A binder at this site on a Flavobacterium nucleotidyltransferase family protein faces mixed chemistry. Acidic side chains lie among exposed hydrophobic ones, spread over helices, strands and loops, and covering the nonpolar surface risks stripping water from the carboxylates beside it.

Target sequence: MSSFGLSSNYITKINSVFHQYFNIDEVIIFGSRAKGNYRDNSDIDLAIKGKLIDLSTLQQIENKLEELYIPNFIDLIIFDKIENPHLVNHINRVGKQFYKKGKSY

The binder is a nanobody (VHH), which starts as: QVQLVESGGGLVQPGGSLRLSCVASGFTVGDHGMNWFRQAPGKEREFVAGVVFKNGVRYYADSVKGRFTVSRDDAKNTVYLQMNSLKPEDTGVYYCKRIVSPGGDVLWGQGTQVTVSS

Co-folded model of the target and the binder:
């Protein structure tokens, strides 16, 4: 079954990248795919939560995601670096868990 | 056809300013994130600045924070990198890059040379 309008294969591929980083605790999907008003070509909006997630790590993750050949743009942000409280409130209100460290499959 | 074209580079003295442009064709820049990278001779390409415009999120490398700013002009489908207080270590070829692209289509511009020298 797909979640957020994405195939389970794509979700598994994306989460395999996050799994490589032990300091990522959680990834939250937000935007249209979390709200349910997405189209097939809508972006995948993701916020990374964790300890000491820096720009070097963000760039590494973006490079690895690009190699997965996902048919959508992926917008990736570091949650703890968000300065706009309206964006934080949006993510907290409509965001849904996309990845959780330590979850058994 | 999808492409990115950088311009605005040049020779400038230390302490000077330049404004780089990254013009997008075949997609709308304002809907997606864009990153700026640079490469000095004999060195690896390094991250300079990034933005996810729809979310208002901007990132700057420590070496450029406070001196460089990213902006856009939606009417021209263009992203800008304003570079102030330039230093010799800012010398290099500057590239813009679209963030994680559909189907693994990595999209880089061709680059624009910036030289900061007395």
């Amino acid at each position: 079954m797909s979640s957020f309008g994405l195939s389970s294969n794509y979700i598994t591929k994306i989460n395999s990248v996050f799994h490589q980083y032990f300091n990522i605790d959680e990834v939250i999907i937000f935007g249209s795919r979390a709200k349910g008003n997405y189209r097939d070509n809508s972006d995948i909006d993701l916020a990374i939560k964790g300890k000491l997630i820096d720009l070097s790590t963000l760039q590494q993750i973006e490079n690895k995601l690009e190699e997965l050949y996902i048919p959508n743009f992926i917008d990736l942000i570091i949650f703890d670096k968000i300065e706009n409280p309206h964006l934080v409130n949006h993510i907290n209100r409509v965001g849904k868990q996309f990845y959780k460290k330590g979850k058994s499959y | 056809q999808v492409q990115l074209v950088e311009s605005g580079g040049g020779l400038v003295q230390p302490g000077g300013s330049l404004r780089l442009s990254c013009v997008a064709s075949g997609f709308t820049v304002g809907d997606h994130g864009m990153n700026w990278f640079r490469q000095a001779p004999g060195k690896e390409r390094e991250f300079v600045a990034g933005v996810v415009f729809k979310n208002g999120v901007r990132y700057y490398a420590d070496s450029v924070k406070g001196r460089f700013t990213v902006s856009r002009d939606d009417a021209k489908n263009t992203v800008y990198l304003q570079m102030n207080s330039l230093k010799p270590e800012d010398t290099g070829v500057y590239y813009c890059k679209r963030i994680v692209s559909p189907g693994g289509d990595v999209l880089w511009g061709q680059g624009t040379q910036v030289t900061v020298s007395s």

Numbering is sequential along each chain and follows no antibody scheme. All structures and binding effects are computed, not measured, and may be mistaken. Each trial makes substitutions in the template, the best design up to that point.

## Trial 1: Tyr59→Val/Lys97→Arg

In the binder's CDR2, Tyr59 rests against target Leu55, Leu58 and Lys81 and hydrogen-bonds to the Ile78 backbone. In CDR3, Lys97 forms a salt bridge with target Glu66. With Tyr59→Val/Lys97→Arg, the binder is predicted to bind far less readily, and no reliable complex emerges. Valine probably cannot span tyrosine's contacts, but arginine may share the blame.

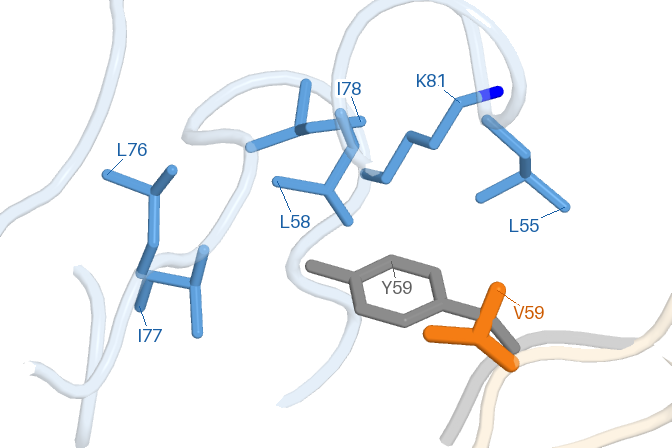
Tyr59→Val overlaid on the template's pose near target Leu55, Leu58 and Ile78, with the old side chain gray, the new one orange and target residues blue. Dashes in these pictures mark polar contacts in a single prediction; the text goes by what most predictions agree on, which may be fewer bonds.

## Trial 2: Gly33→Glu

Gly33 of CDR1 only grazes target Asp75. As a result of Gly33→Glu, predicted affinity decreases sharply. The binder cannot be placed with confidence, plausibly because a bulky acid has neither room nor a suitable partner beside a target carboxylate.

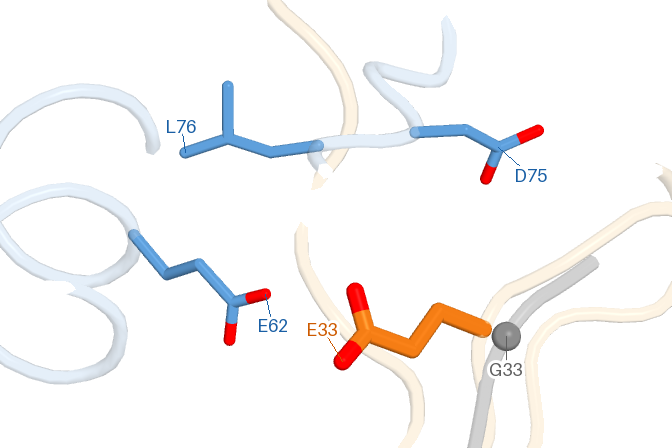
Gly33→Glu overlaid on the template's pose, with target Glu62, Asp75 and Leu76.

## Trial 3: Tyr59→Asp/Gly104→Phe

This pair replaces the tyrosine lying on target Leu55 and Leu58, and a CDR3 glycine that skims target Glu66, Tyr69 and Ile70. The Tyr59→Asp/Gly104→Phe form is predicted to perform far worse than the template. Its binding mode is uncertain. A charge against the leucines or a ring crowding the loop could each be responsible.

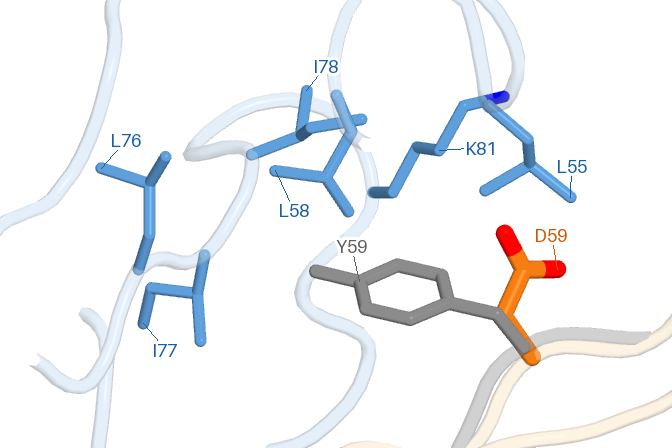
Tyr59→Asp overlaid on the template's pose, with target Leu55, Leu58 and Lys81.

## Trial 4: Asn55→Asp/Ser101→Asp

Asn55 of CDR2 touches target Phe30, and the backbone of CDR3 Ser101 hydrogen-bonds to target Glu66. Of the template and the Asn55→Asp/Ser101→Asp variant, the better predicted binder is the template, by a wide margin. The variant has no dependable pose. Repulsion from the acidic surface is a likely cause, though neither substitution is tested alone.

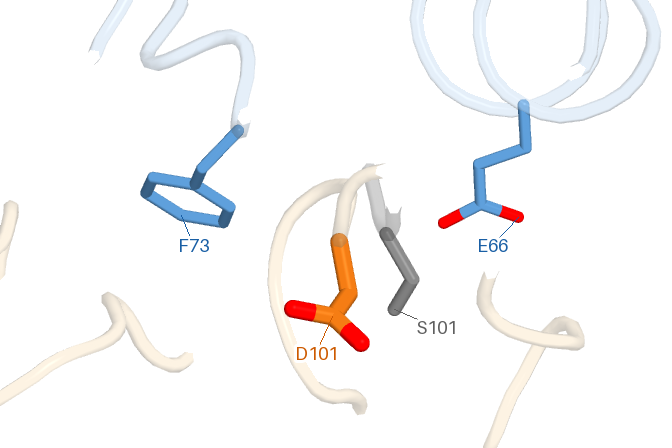
Ser101→Asp with target Glu66 and Phe73.

## Trial 5: Pro102→Thr

Pro102 of CDR3 nestles against the target loop at Pro71, Asn72 and Phe73. For the Pro102→Thr variant, computed affinity falls steeply relative to the template. No clear interface is modelled. Proline restricts the backbone, so it may hold CDR3 in a shape that fits this loop.

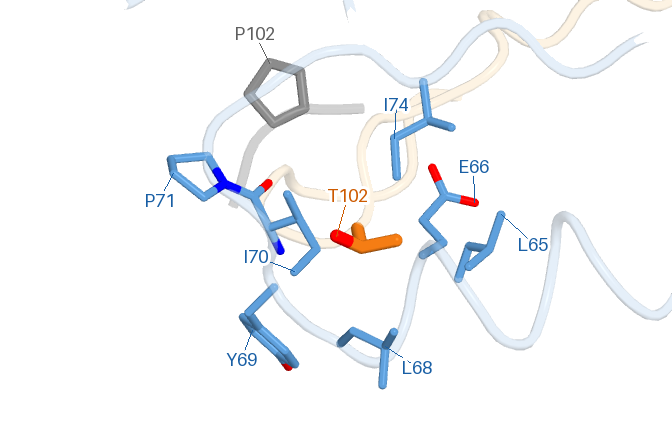
Pro102→Thr overlaid on the template's pose, with target Ile70, Pro71 and Ile74.

## Trial 6: His32→Phe

His32 of CDR1 leans on target Phe73. The binder with His32→Phe is predicted to underperform the template badly, and its placement is unresolved. An aromatic ring alone seems insufficient, perhaps because histidine's polar nitrogens better suit nearby target Asp43 and Asp75.

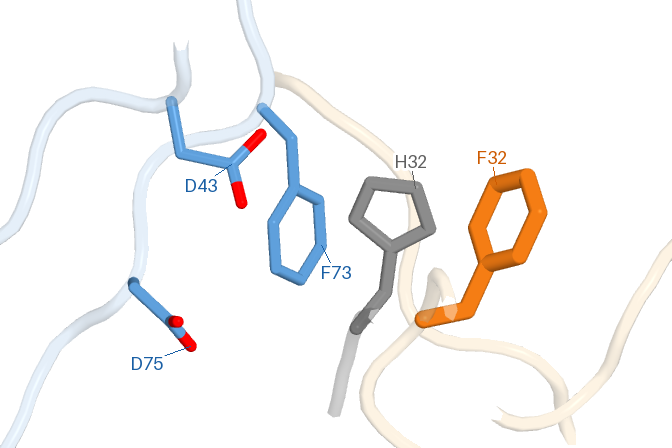
His32→Phe with target Asp43, Phe73 and Asp75.

## Trial 7: Ile99→Trp

Ile99 of CDR3 makes only glancing contact with target Glu66, Ile74 and Asp75. Carrying Ile99→Trp, the binder is expected to bind much less readily. No trustworthy complex results, and the indole may simply be too large for the space.

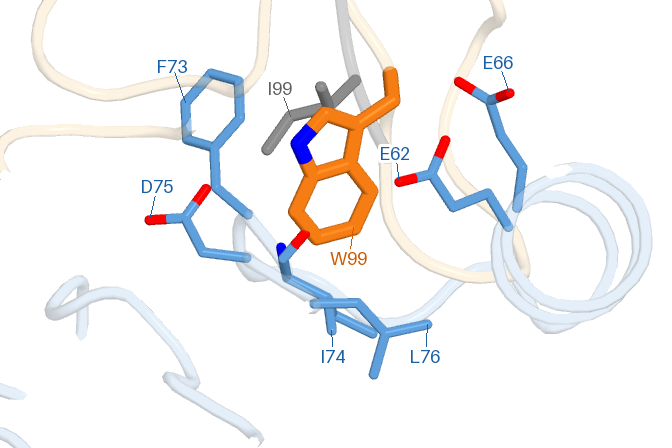
Ile99→Trp overlaid on the template's pose, with target Glu66, Ile74 and Asp75.

## Trial 8: Tyr59→Phe

Only the hydroxyl is removed from binder Tyr59, which contacts target Leu55, Leu58, Lys81 and the Ile78 backbone. As a result of Tyr59→Phe, modelled affinity decreases greatly, leaving no convincing pose. The hydrogen bond to target Ile78 therefore appears important, which also fits the valine and aspartate variants.

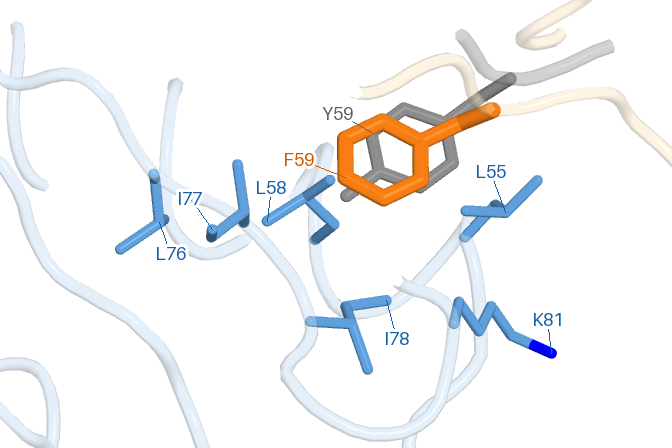
Tyr59→Phe with target Leu55, Leu58, Ile78 and Lys81.

## Trial 9: Asn55→Tyr

The template is still the starting design, with binder Asn55 against target Phe30. The Asn55→Tyr form is predicted to perform better, and becomes the template. Tyr55 keeps that contact, reaches target Leu87 and Asp45, and hydrogen-bonds to the latter, although binder Val100 loses touch with target Glu66. A ring with a polar tip probably suits this partly hydrophobic, partly acidic patch.

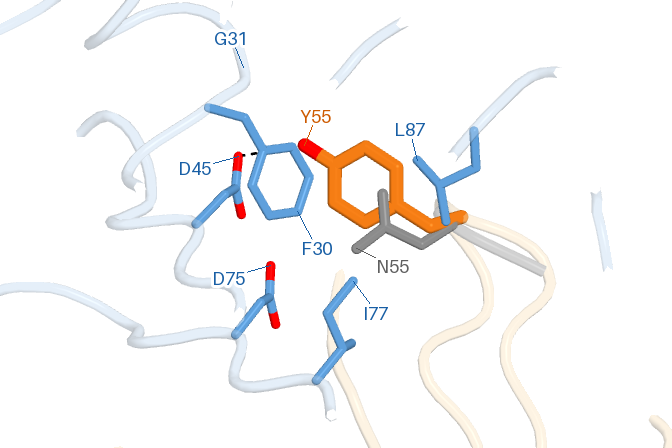
Asn55→Tyr with target Phe30, Asp45 and Leu87.

## Trial 10: Arg98→Ser

Arg98 of CDR3 lies against target Phe73. Of the template and the Arg98→Ser variant, neither is the clearly better predicted binder, so arginine stays. Ser98 merely brushes target Glu66. Meanwhile binder Phe27 meets target Phe73 and binder His32 hydrogen-bonds to target Asp43, which may make up for the loss.

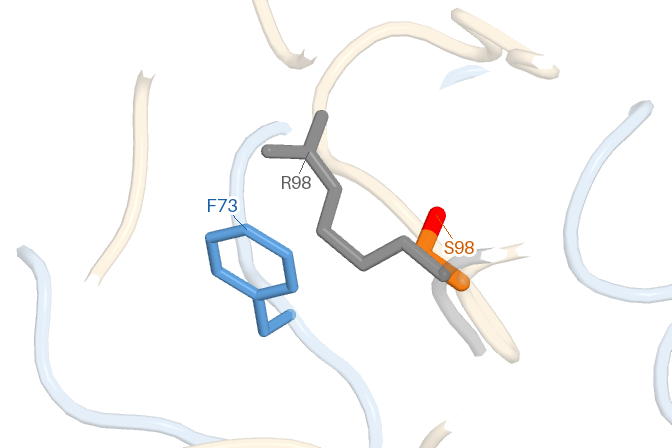
Arg98→Ser with target Phe73.

## Trial 11: Pro102→Leu

A larger nonpolar side chain replaces the proline facing target Pro71, Asn72 and Phe73. For the Pro102→Leu variant, predicted affinity falls relative to the template. Leucine touches the same residues, but binder Gly103 loses its backbone hydrogen bond to target Ile70. Target Glu66 regains binder Val100 and loses binder Val106. As with threonine, the likely problem is loop shape.

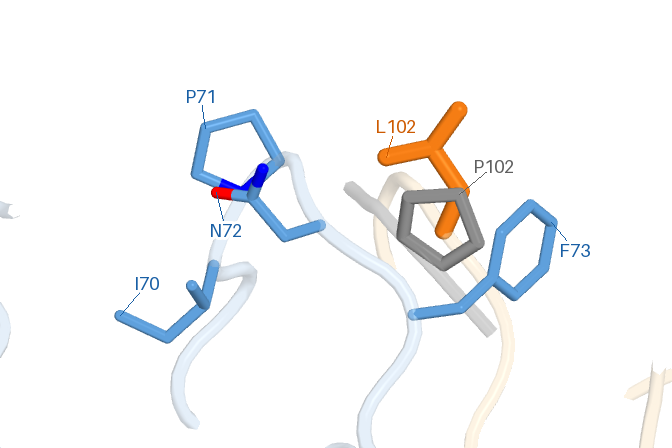
Pro102→Leu with target Ile70, Pro71, Asn72 and Phe73.

## Trial 12: Gly103→Asn

Gly103 of CDR3 shares a backbone hydrogen bond with target Ile70. The binder with Gly103→Asn is predicted to outbind the template, and replaces it. Asn103 preserves the bond and adds contact with target Pro71, while binder Val100 returns to target Glu66. The gain plausibly comes from extra packing that leaves the backbone pairing intact.

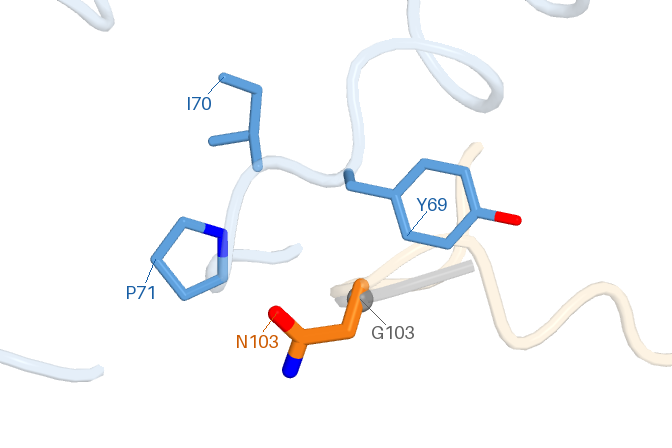
Gly103→Asn with target Tyr69, Ile70 and Pro71.

## Trial 13: Ile99→Thr/Val100→Ile

In the current template's CDR3, Ile99 touches target Glu62, and Val100 sits among target Glu62, Leu65, Glu66 and Ile74. With Ile99→Thr/Val100→Ile, the binder is predicted to bind more readily, and both substitutions carry forward. Thr99 scarcely meets the target, while Ile100 keeps valine's contacts and extends to target Leu76. Fuller hydrophobic packing is a reasonable explanation, but the smaller neighbour may also contribute.

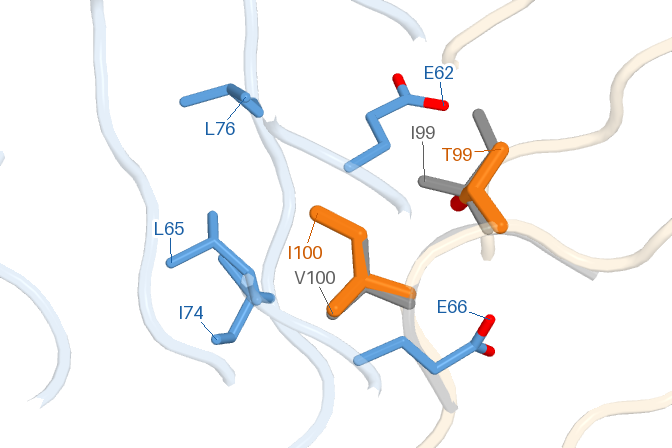
Ile99→Thr/Val100→Ile with target Glu62, Leu65, Ile74 and Leu76.

## Trial 14: Tyr55→Trp

Binder Tyr55 covers target Phe30 and Leu87 and hydrogen-bonds to Asp45. After Tyr55→Trp, predicted affinity roughly holds, and the template keeps tyrosine. Tryptophan retains these interactions and adds target Gly31 and His90, but binder Lys54 loses its salt bridge to target Asp75. The gain and loss may cancel.

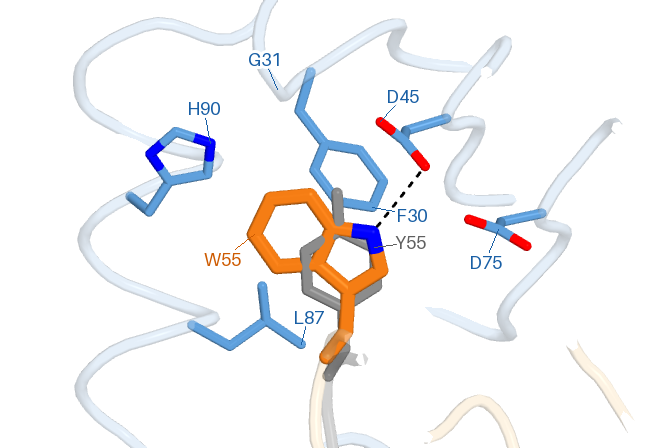
Tyr55→Trp with target Phe30, Asp45, Leu87 and His90.

## Trial 15: Asn103→Asp

Binder Asn103 pairs with the backbone of target Ile70 and touches Pro71. The Asn103→Asp form is predicted to perform on a par with the template and is not adopted. Its contacts are unchanged, suggesting that shape matters more than charge here.

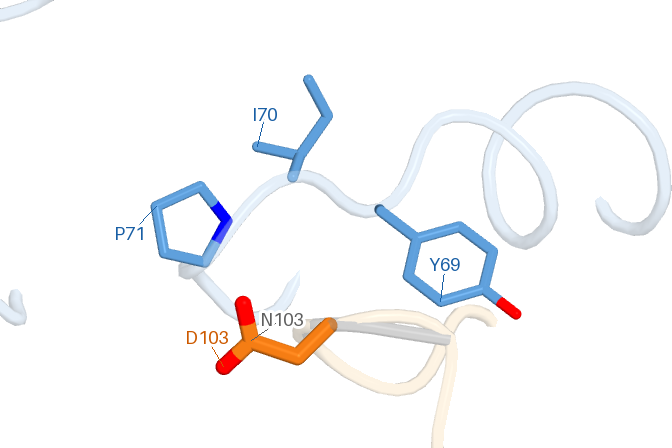
Asn103→Asp with target Tyr69, Ile70 and Pro71.

## Trial 16: Thr99→Ser

Binder Thr99 has only marginal contact with target Glu62 and Glu66. Between the template and the Thr99→Ser variant, the prediction favors neither, and threonine remains. Ser99 gains a hydrogen bond to target Glu62 while binder Asn35 loses one to target Gln59, possibly an even trade.

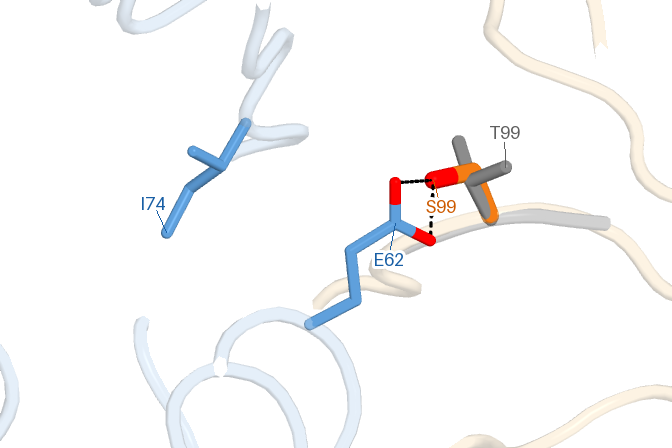
Thr99→Ser with target Glu62 and Ile74.

## The resulting design

The best design carries Asn55→Tyr/Ile99→Thr/Val100→Ile/Gly103→Asn. It is predicted to bind far better than the starting nanobody, through a confidently modelled interface.

Final sequence: QVQLVESGGGLVQPGGSLRLSCVASGFTVGDHGMNWFRQAPGKEREFVAGVVFKYGVRYYADSVKGRFTVSRDDAKNTVYLQMNSLKPEDTGVYYCKRTISPNGDVLWGQGTQVTVSS

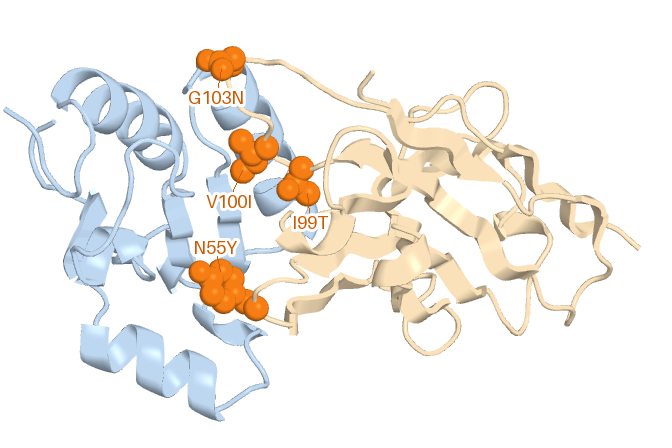
The final complex, with the target pale blue, the binder pale orange and side chains that differ from the start as orange spheres.

## What the target wants

In CDR2, the predictions favor aromatic residues that also donate a hydrogen bond: tyrosine specifically at binder position 59, facing the target's Ile78 backbone, and tyrosine or tryptophan at 55, facing target Phe30 and Asp45. In CDR3 they favor isoleucine at 100 together with threonine or serine at 99, proline at 102, and asparagine or aspartate at 103, its backbone paired with target Ile70. Binder position 98 accepts either arginine or serine.

The modelled interface also gives the target's acids partners. Binder Lys54 bridges to target Asp43, Asp45 and Asp75, and binder Lys97 to target Glu66, while binder Asn35 hydrogen-bonds to target Glu62. The binder's Val52 and Val57 cover target Ile77, and its framework Phe37 and Phe47 cover target Gln59. None of these binder residues is varied alone.

The predictions disfavor removing the binder's Tyr59 hydroxyl, replacing Pro102, or introducing phenylalanine at 32, glutamate at 33 or tryptophan at 99. New acids near the target's carboxylates also look unfavorable. What they reward is extending existing contacts while keeping the backbone hydrogen bonds and salt bridges in place.